The target was a probable molybdenum cofactor guanylyltransferase from bacteria. Its binding site combined a loop bearing hydrophobic and charged side chains with neighboring helical surfaces.

Target sequence: MKDEIRPPDVTGIILAGGRSSRFGSNKALADFGGVTLIERVLETLRILFEKNIIITNSPDEYRFLGLPLHEDIIKGLGPLGGIYSALSAMTTPWGFVTACDMPFLKPDLILRMVSLRPDFDAVVPRRDWKIEPLHSLYSSVCLEPVKKMIFSGSYQIIKLFESVKVRFMEAGEIEPFDPDFRSFININRSMEMPSFSEQVEHTRKKSPGALTPAKAGVQT

The starting design was a 92-residue minibinder: SRPRLFRKARKLLLEFAQELLEENKDNPKARKLLKQIIDLLKKMEENFEENLDKLVELLEEKKGEDFPEGVQRLIALIYQMYGQFKEWKRQQ

Predicted complex (target, then binder):
Amino acid sequence: MKDEIRPPDVTGIILAGGRSSRFGSNKALADFGGVTLIERVLETLRILFEKNIIITNSPDEYRFLGLPLHEDIIKGLGPLGGIYSALSAMTTPWGFVTACDMPFLKPDLILRMVSLRPDFDAVVPRRDWKIEPLHSLYSSVCLEPVKKMIFSGSYQIIKLFESVKVRFMEAGEIEPFDPDFRSFININRSMEMPSFSEQVEHTRKKSPGALTPAKAGVQT
Amino acid sequence: SRPRLFRKARKLLLEFAQELLEENKDNPKARKLLKQIIDLLKKMEENFEENLDKLVELLEEKKGEDFPEGVQRLIALIYQMYGQFKEWKRQQ
């Protein structure tokens, strides 16, 4: 196991939007237990990584965080555009990409993912058939494939995983660190019925989650 | 930050245009347009707004002409960068 508390070769990356047409305001800045939602996510990333950046097309809204802010280099490409900008901006060989609305990240899970990097271009959680591209490690090697996707007009992140060497971390590997899979909860999506937008899957992927009281060894 | 953003967009689109030139060896019309696009994208490094305006004027002259899908995609991305740039300038 790696002896370093904070892997120096990984940049933490938050993809953060502005106002949402469905939410009516900037969800990332909504109060979440006394701090903003994005501040909760950042608390975890700051424990893990020395370098952290935010990818956003509303940089003025995030200046208070005191981190480097980068916009999408070309807008209108969905989350793939954000990943392209992140890979272009980071100065480390790896980046951990997460969404601004995932406040229950588990540091030990992310460190385990970091340990799985050898011989792979990306480390990606997969639960059954649900892939978590916005809770994933991407090596700088992914920059060229992402660029080629932009050129070909293919903006679905899942397609990237067909062209690079991916270490999928399966549910059984995740459970020892996150028995209830709380890491992957998006605030608002967990409280709403599934959105009609951007759903390309044929079946419902949402599972109720495990209700085991022994998770994480201490608390629920 | 915004000037750096547009320089990165220019570089990406230049790379795309160069790949398209390689892919369209047997299409003289597409190759001619691509070479003009490449020249103007390179000139944008020194005189960004002036050469972006010239690039858009060139593309307007070609509106309605038939080009390979990749070239059409490049043109669409150039217009998107142009719209973003002009909006930014209006707000200055």
């Amino acid at each position: 196991m790696k002896d370093e508390i904070r892997p120096p070769d990984v940049t933490g990356i938050i993809l953060a939007g502005g106002r949402s047409s469905r939410f009516g305001s900037n969800k990332a800045l909504a109060d979440f237990g006394g701090v903003t939602l994005i501040e909760r996510v950042l608390e975890t990333l700051r424990i893990l990584f020395e370098k952290n950046i935010i990818i956003t097309n509303s940089p003025d809204e995030y200046r208070f965080l005191g981190l480097p802010l980068h916009e999408d280099i070309i807008k209108g490409l969905g989350p793939l555009g954000g990943i392209y900008s992140a890979l272009s901006a980071m100065t480390t060989p790896w980046g951990f990409v997460t969404a601004c609305d995932m406040p229950f990240l588990k540091p030990d899970l992310i460190l385990r993912m970091v340990s799985l990097r050898p011989d792979f271009d990306a480390v990606v959680p997969r639960r059954d058939w649900k892939i978590e591209p916005l809770h994933s490690l991407y090596s700088s090697v992914c920059l060229e494939p992402v660029k080629k996707m932009i050129f070909s007009g293919s903006y679905q992140i899942i397609k990237l995983f067909e062209s690079v060497k991916v270490r999928f971390m399966e549910a059984g590997e995740i459970e020892p660190f996150d028995p209830d899979f709380r890491s992957f909860i998006n605030i608002n999506r967990s409280m709403e019925m599934p959105s009609f937008s951007e759903q390309v899957e044929h079946t419902r992927k949402k599972s109720p989650g495990a209700l085991t009281p022994a998770k994480a060894g201490v608390q629920t | 930050s915004r000037p750096r953003l547009f320089r990165k967009a220019r570089k990406l689109l230049l790379e795309f245009a160069q790949e398209l030139l390689e892919e369209n060896k047997d299409n003289p019309k597409a190759r001619k347009l691509l070479k003009q696009i490449i020249d103007l994208l390179k000139k944008m490094e020194e005189n960004f707004e002036e050469n972006l305006d010239k690039l858009v004027e060139l593309l307007e002259e070609k509106k309605g002409e038939d080009f390979p899908e990749g070239v059409q995609r490049l043109i669409a991305l150039i217009y998107q960068m142009y719209g973003q740039f002009k909006e930014w300038k209006r707000q200055q």

The binder's first and fourth helices faced the target's H70 to L77 loop, the helix carrying Y84, and the stretch from K147 to Y155. All structures and binding changes here were computed from modelled interfaces, not measured.

## Round 1: K8I, A9Y and L12D

K8I, A9Y and L12D had a predicted cost for complex formation, so the start remained the working design. Binder L12 had nestled among target I74, Y84, K147 and F151. Aspartate made a hydrogen bond to Y84 and a salt bridge to K147 but lost I74. Burying a charge may have outweighed the new contacts from binder I8 and Y9, though no substitution was tested alone.

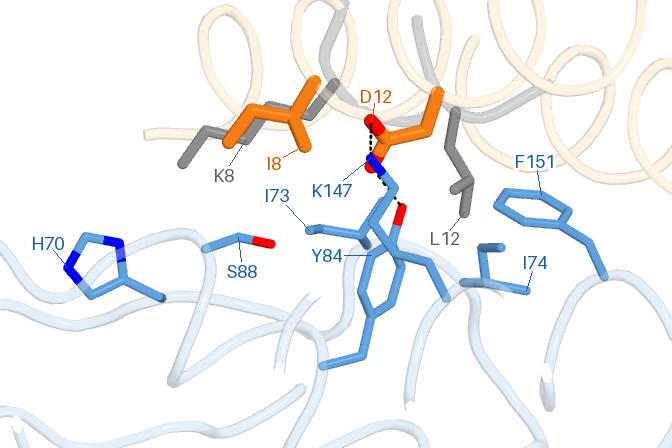
L12D and K8I near target I73, Y84, K147 and F151, with old side chains gray, new ones orange and target residues blue. Throughout, dashed lines are the polar contacts of just the one model drawn; only those that persist from model to model count as bonds in the text.

## Round 2: L5F, E19N and Q84D

Introduced into the working design, L5F, E19N and Q84D produced a large loss in predicted binding and were dropped. Binder L5 had rested against target E71 and I73, E19 against F151, and Q84 against K75. The variant could not be placed reliably on the target, leaving the cause unclear.

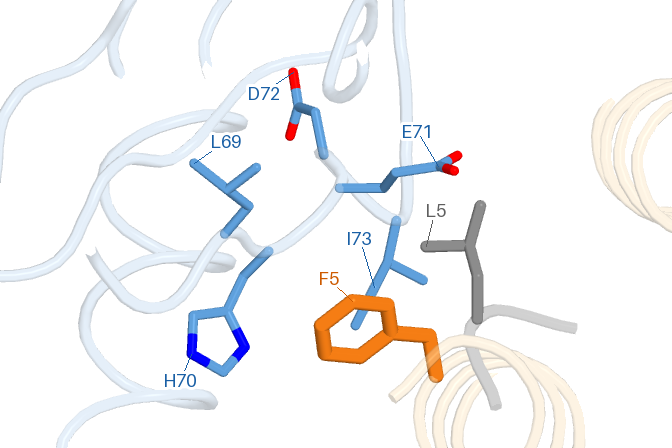
L5F beside target E71, D72 and I73.

## Round 3: R2H and E15I

The R2H and E15I variant looked like a far worse binder in the model and was set aside. Two salt bridges disappeared, from binder R2 to target E71 and from binder E15 to target K147. The histidine found no lasting partner, and the isoleucine touched only target F151. Losing that charge pairing plausibly contributed.

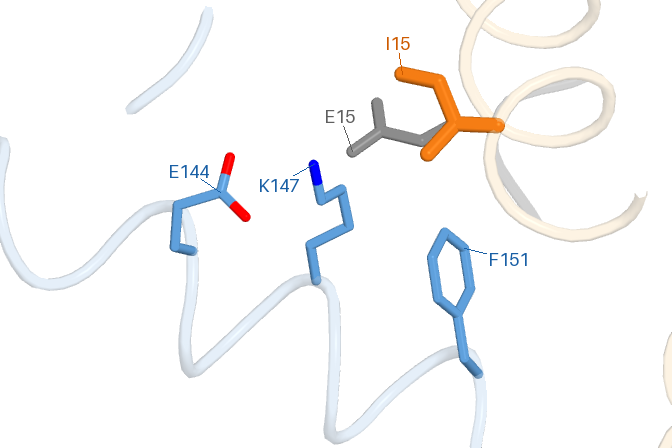
E15I near target E144, K147 and F151.

## Round 4: R2L and L12V

R2L and L12V made predicted binding much weaker, and neither was kept. Leucine could not replace arginine's charge opposite target E71, and valine offered less bulk to the hydrophobic patch around target Y84. With no dependable bound structure, both explanations remained guesses.

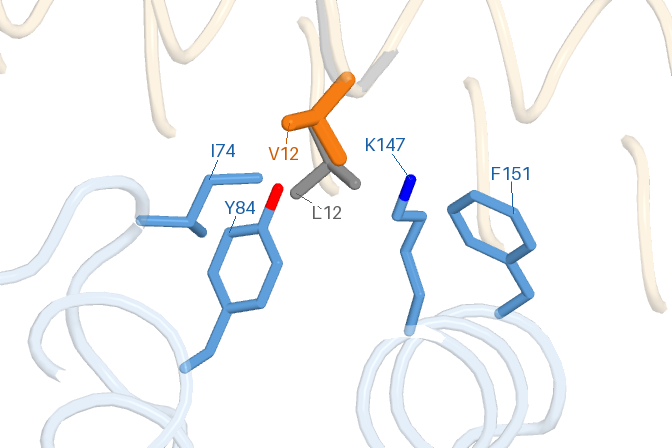
L12V laid onto the earlier design's pose, among target I74, Y84, K147 and F151.

## Round 5: R2Y and E19Y

For R2Y and E19Y, the computed consequence was a gain in binding, and both entered the working design. Binder Y2 gave up the salt bridge to target E71 without finding a stable replacement. Binder Y19 stayed against target F151, where an aromatic ring may have fitted better than glutamate, and binder Q80 added contact with target K75.

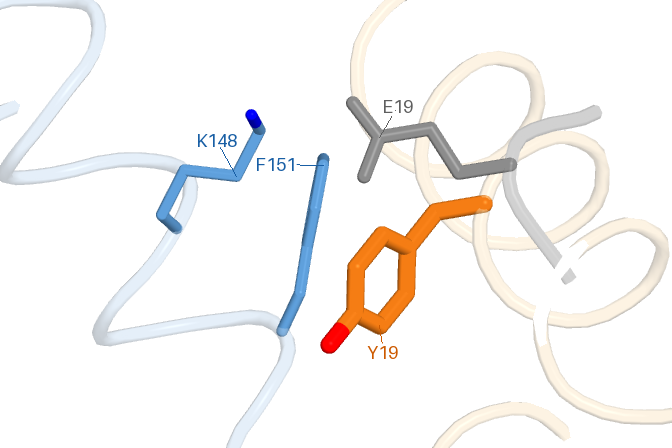
E19Y beside target K148 and F151.

## Round 6: F16L

Placed in the working design, F16L caused a steep fall in predicted binding, so F16 stayed. Both side chains reached target F151, but the contact between binder L77 and target I74 vanished. The larger ring may have both covered F151 and helped position the binder's fourth helix.

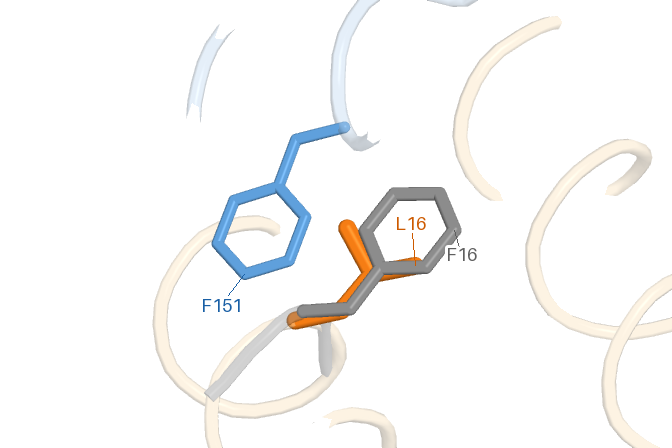
F16L next to target F151.

## Round 7: F16M, R73K and L77I

The variant with F16M, R73K and L77I was modelled as a much poorer binder and was discarded. Binder M16 and I77 still met target F151 and I74, respectively. However, binder K73 lacked arginine's hydrogen bond to the target F151 backbone and only grazed the nearby residues, while binder Q84 left target K75. Lysine's shorter reach was one possible cause.

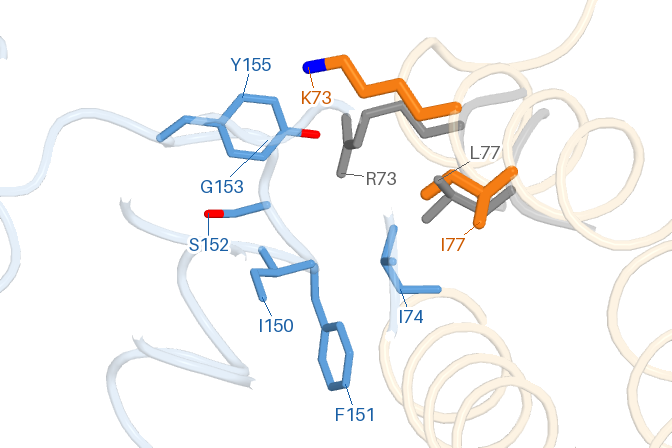
R73K and L77I near target I74, F151, S152, G153 and Y155.

## Round 8: L5Y, L12V and Q84S

L5Y, L12V and Q84S sharply weakened computed binding and were not carried forward. Binder Y5 added a hydrogen bond to target K75, and V12 still reached the hydrophobic patch, though no longer target K147. Binder S84 scarcely reached K75, and R73 lost contact with target S152 and G153. The smaller side chains may have loosened the fit.

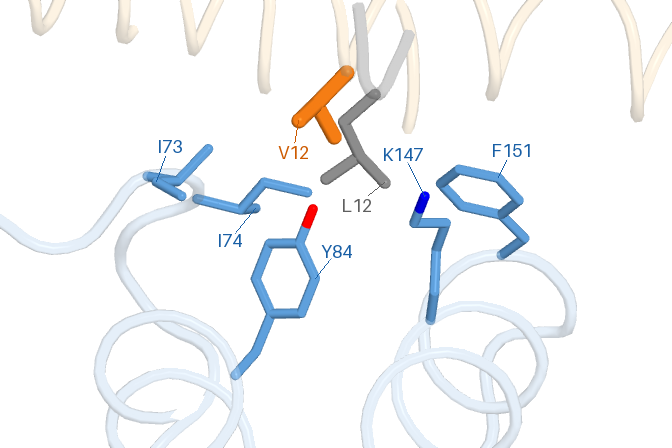
L12V among target I73, I74, Y84, K147 and F151.

## Round 9: L12F

L12F brought a predicted gain in complex formation and joined the working design. Phenylalanine kept leucine's contacts with target I74, Y84, K147 and F151 and also reached I150. Since this was the only substitution, the patch apparently had room that a larger hydrophobic side chain could fill.

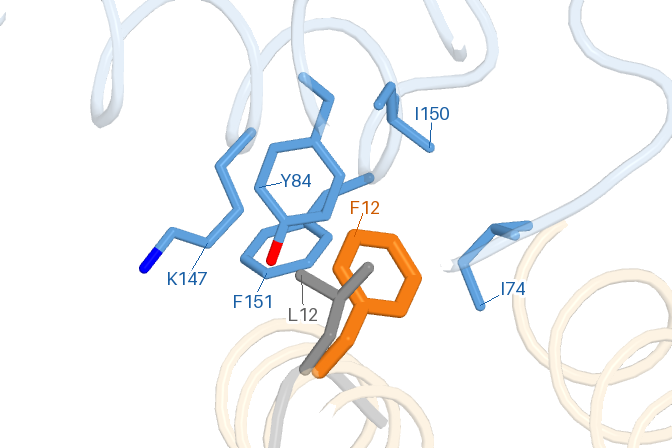
L12F among target I74, Y84, K147, I150 and F151.

## Round 10: Y19E

Applied to the working design, Y19E lowered predicted binding, so tyrosine was retained. Glutamate still touched target F151 and formed a salt bridge with K148. Meanwhile, binder E15 lost contact with F151, and binder R73 lost a hydrogen bond to the target I150 backbone. The new charge pair seemingly did not make up for the missing ring.

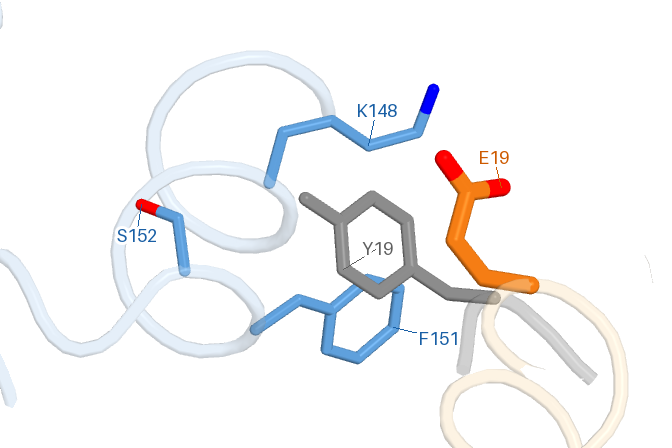
Y19E beside target K148, F151 and S152.

## Round 11: A9I, E15F and Q80R

With A9I, E15F and Q80R, the design looked far worse at binding in the model, and all three were dropped. Binder I9 sat more firmly against target I73, and R80 preserved the hydrogen bond to the target K75 backbone. But binder F15 forfeited the salt bridge to target K147 for only glancing contact. Binder F12, L77 and Q84 also lost contacts, suggesting a wider disturbance.

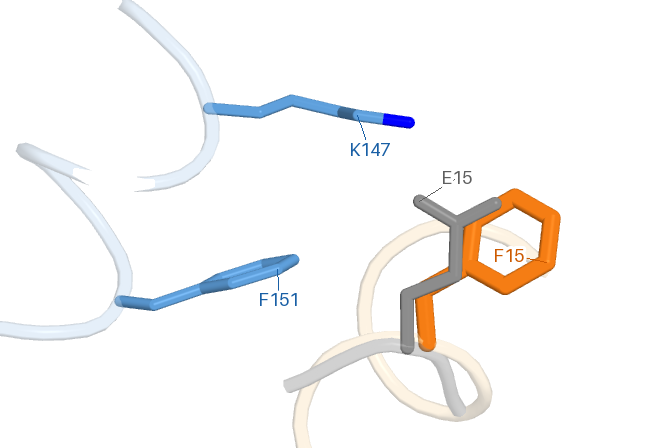
E15F near target K147 and F151.

## Round 12: Q80W

Q80W made expected binding far weaker and was rejected. Binder Q80 had both lain against target K75 and hydrogen-bonded to its backbone. Tryptophan kept the contact but lost the bond, and binder Q84 slipped away from K75. This part of the loop probably suited a slim polar side chain better than a bulky ring.

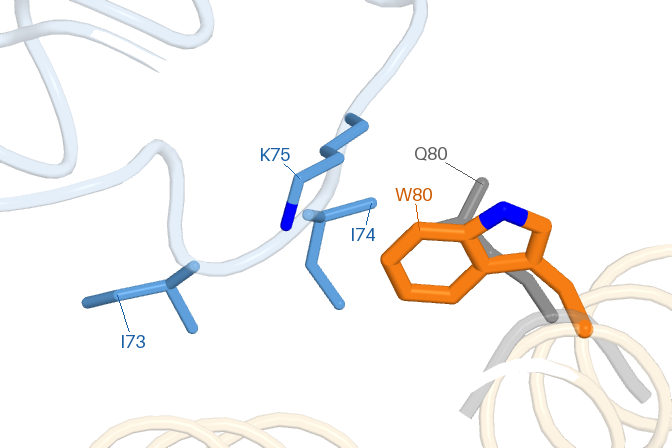
Q80W beside target I73, I74 and K75.

## Round 13: F12N, F16L and Y19Q

The modelled effect of F12N, F16L and Y19Q was a large loss in binding, leaving the working design unchanged. Each removed an aromatic ring that had touched target F151. No trustworthy bound arrangement emerged, so the loss of hydrophobic surface was a likely but unconfirmed cause.

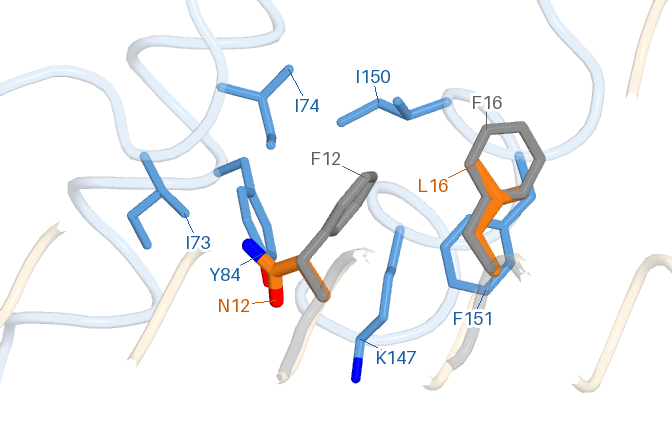
F12N and F16L laid onto the earlier design's pose, near target I74, Y84, I150 and F151.

## Round 14: F12M, E15V and R73M

Introduced together, F12M, E15V and R73M greatly reduced predicted binding and were set aside. They removed the binder's ring in the hydrophobic patch, its charge opposite target K147, and its hydrogen bond donor to the target I150 and F151 backbones. The variant's placement was too uncertain to show which mattered most.

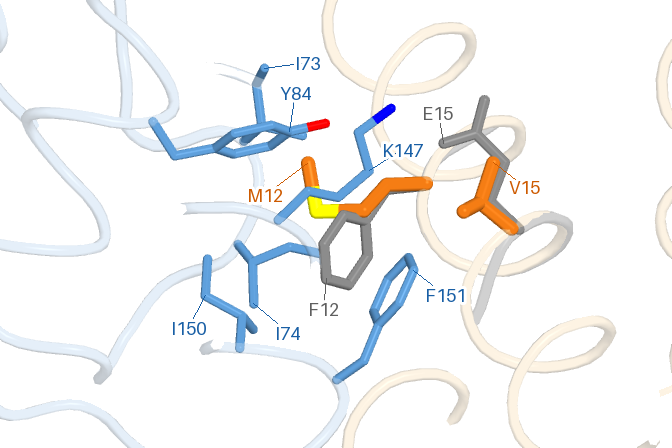
F12M and E15V laid onto the earlier design's pose, near target I74, Y84, K147 and F151.

## Round 15: Y2K, Y19E and L77F

The Y2K, Y19E and L77F variant was predicted to be a better binder and became the working design. Binder K2 restored a salt bridge to target E71, and E19 paired with target K148. Binder F77 kept leucine's contact with target I74 and extended to I150 and the target's own L77. Because Y19E alone had hurt, and the same neighboring contacts were lost again, the gain probably came from K2, F77 or both.

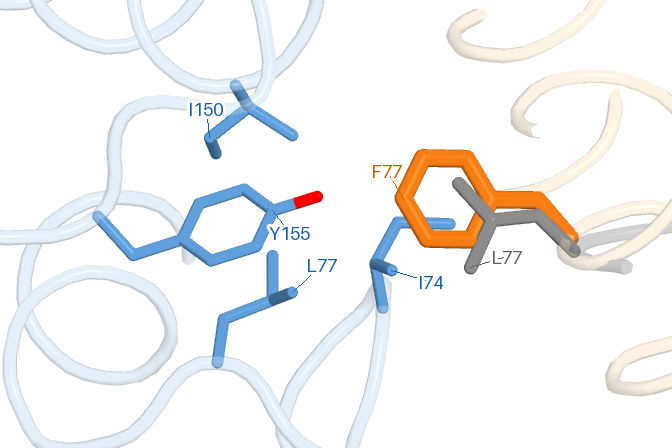
Binder L77F among target I74, L77, I150 and Y155.

## What the predictions favored

The best design overall came from round 15: SKPRLFRKARKFLLEFAQELLEENKDNPKARKLLKQIIDLLKKMEENFEENLDKLVELLEEKKGEDFPEGVQRLIAFIYQMYGQFKEWKRQQ

It differed from the start by R2K, L12F and L77F, and was predicted to bind far better, with a confidently modelled interface.

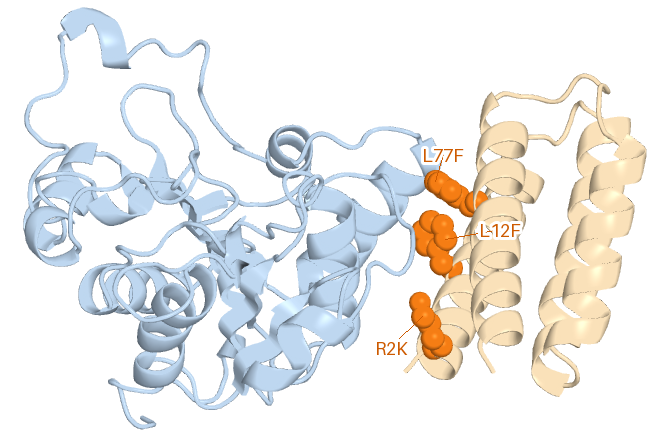
The final complex, with the target pale blue, the binder pale orange and side chains that differ from the start as orange spheres.

The predictions favored aromatic rings against the target's hydrophobic surface around I74, Y84, I150 and F151. Single substitutions supported phenylalanine over leucine at binder positions 12 and 16, whereas F77 was tested only in combination. At binder position 19, tyrosine beat glutamate in a direct comparison, although the best design carried glutamate.

Around that center, the favored design used polar side chains to grip the target's backbone, with binder R73 at F151 and binder Q80 at K75. Binder L5, K8 and Q84 lay along the target loop. Binder K2, E15 and E19 paired with target E71, K147 and K148, though the salt bridges at positions 2 and 19 appeared dispensable.

The predictions argued most directly against shrinking binder F16 or putting a bulky ring at position 80. Combined substitutions also suggested avoiding small or polar residues at position 12, hydrophobic replacements for E15, and the loss of arginine at position 73.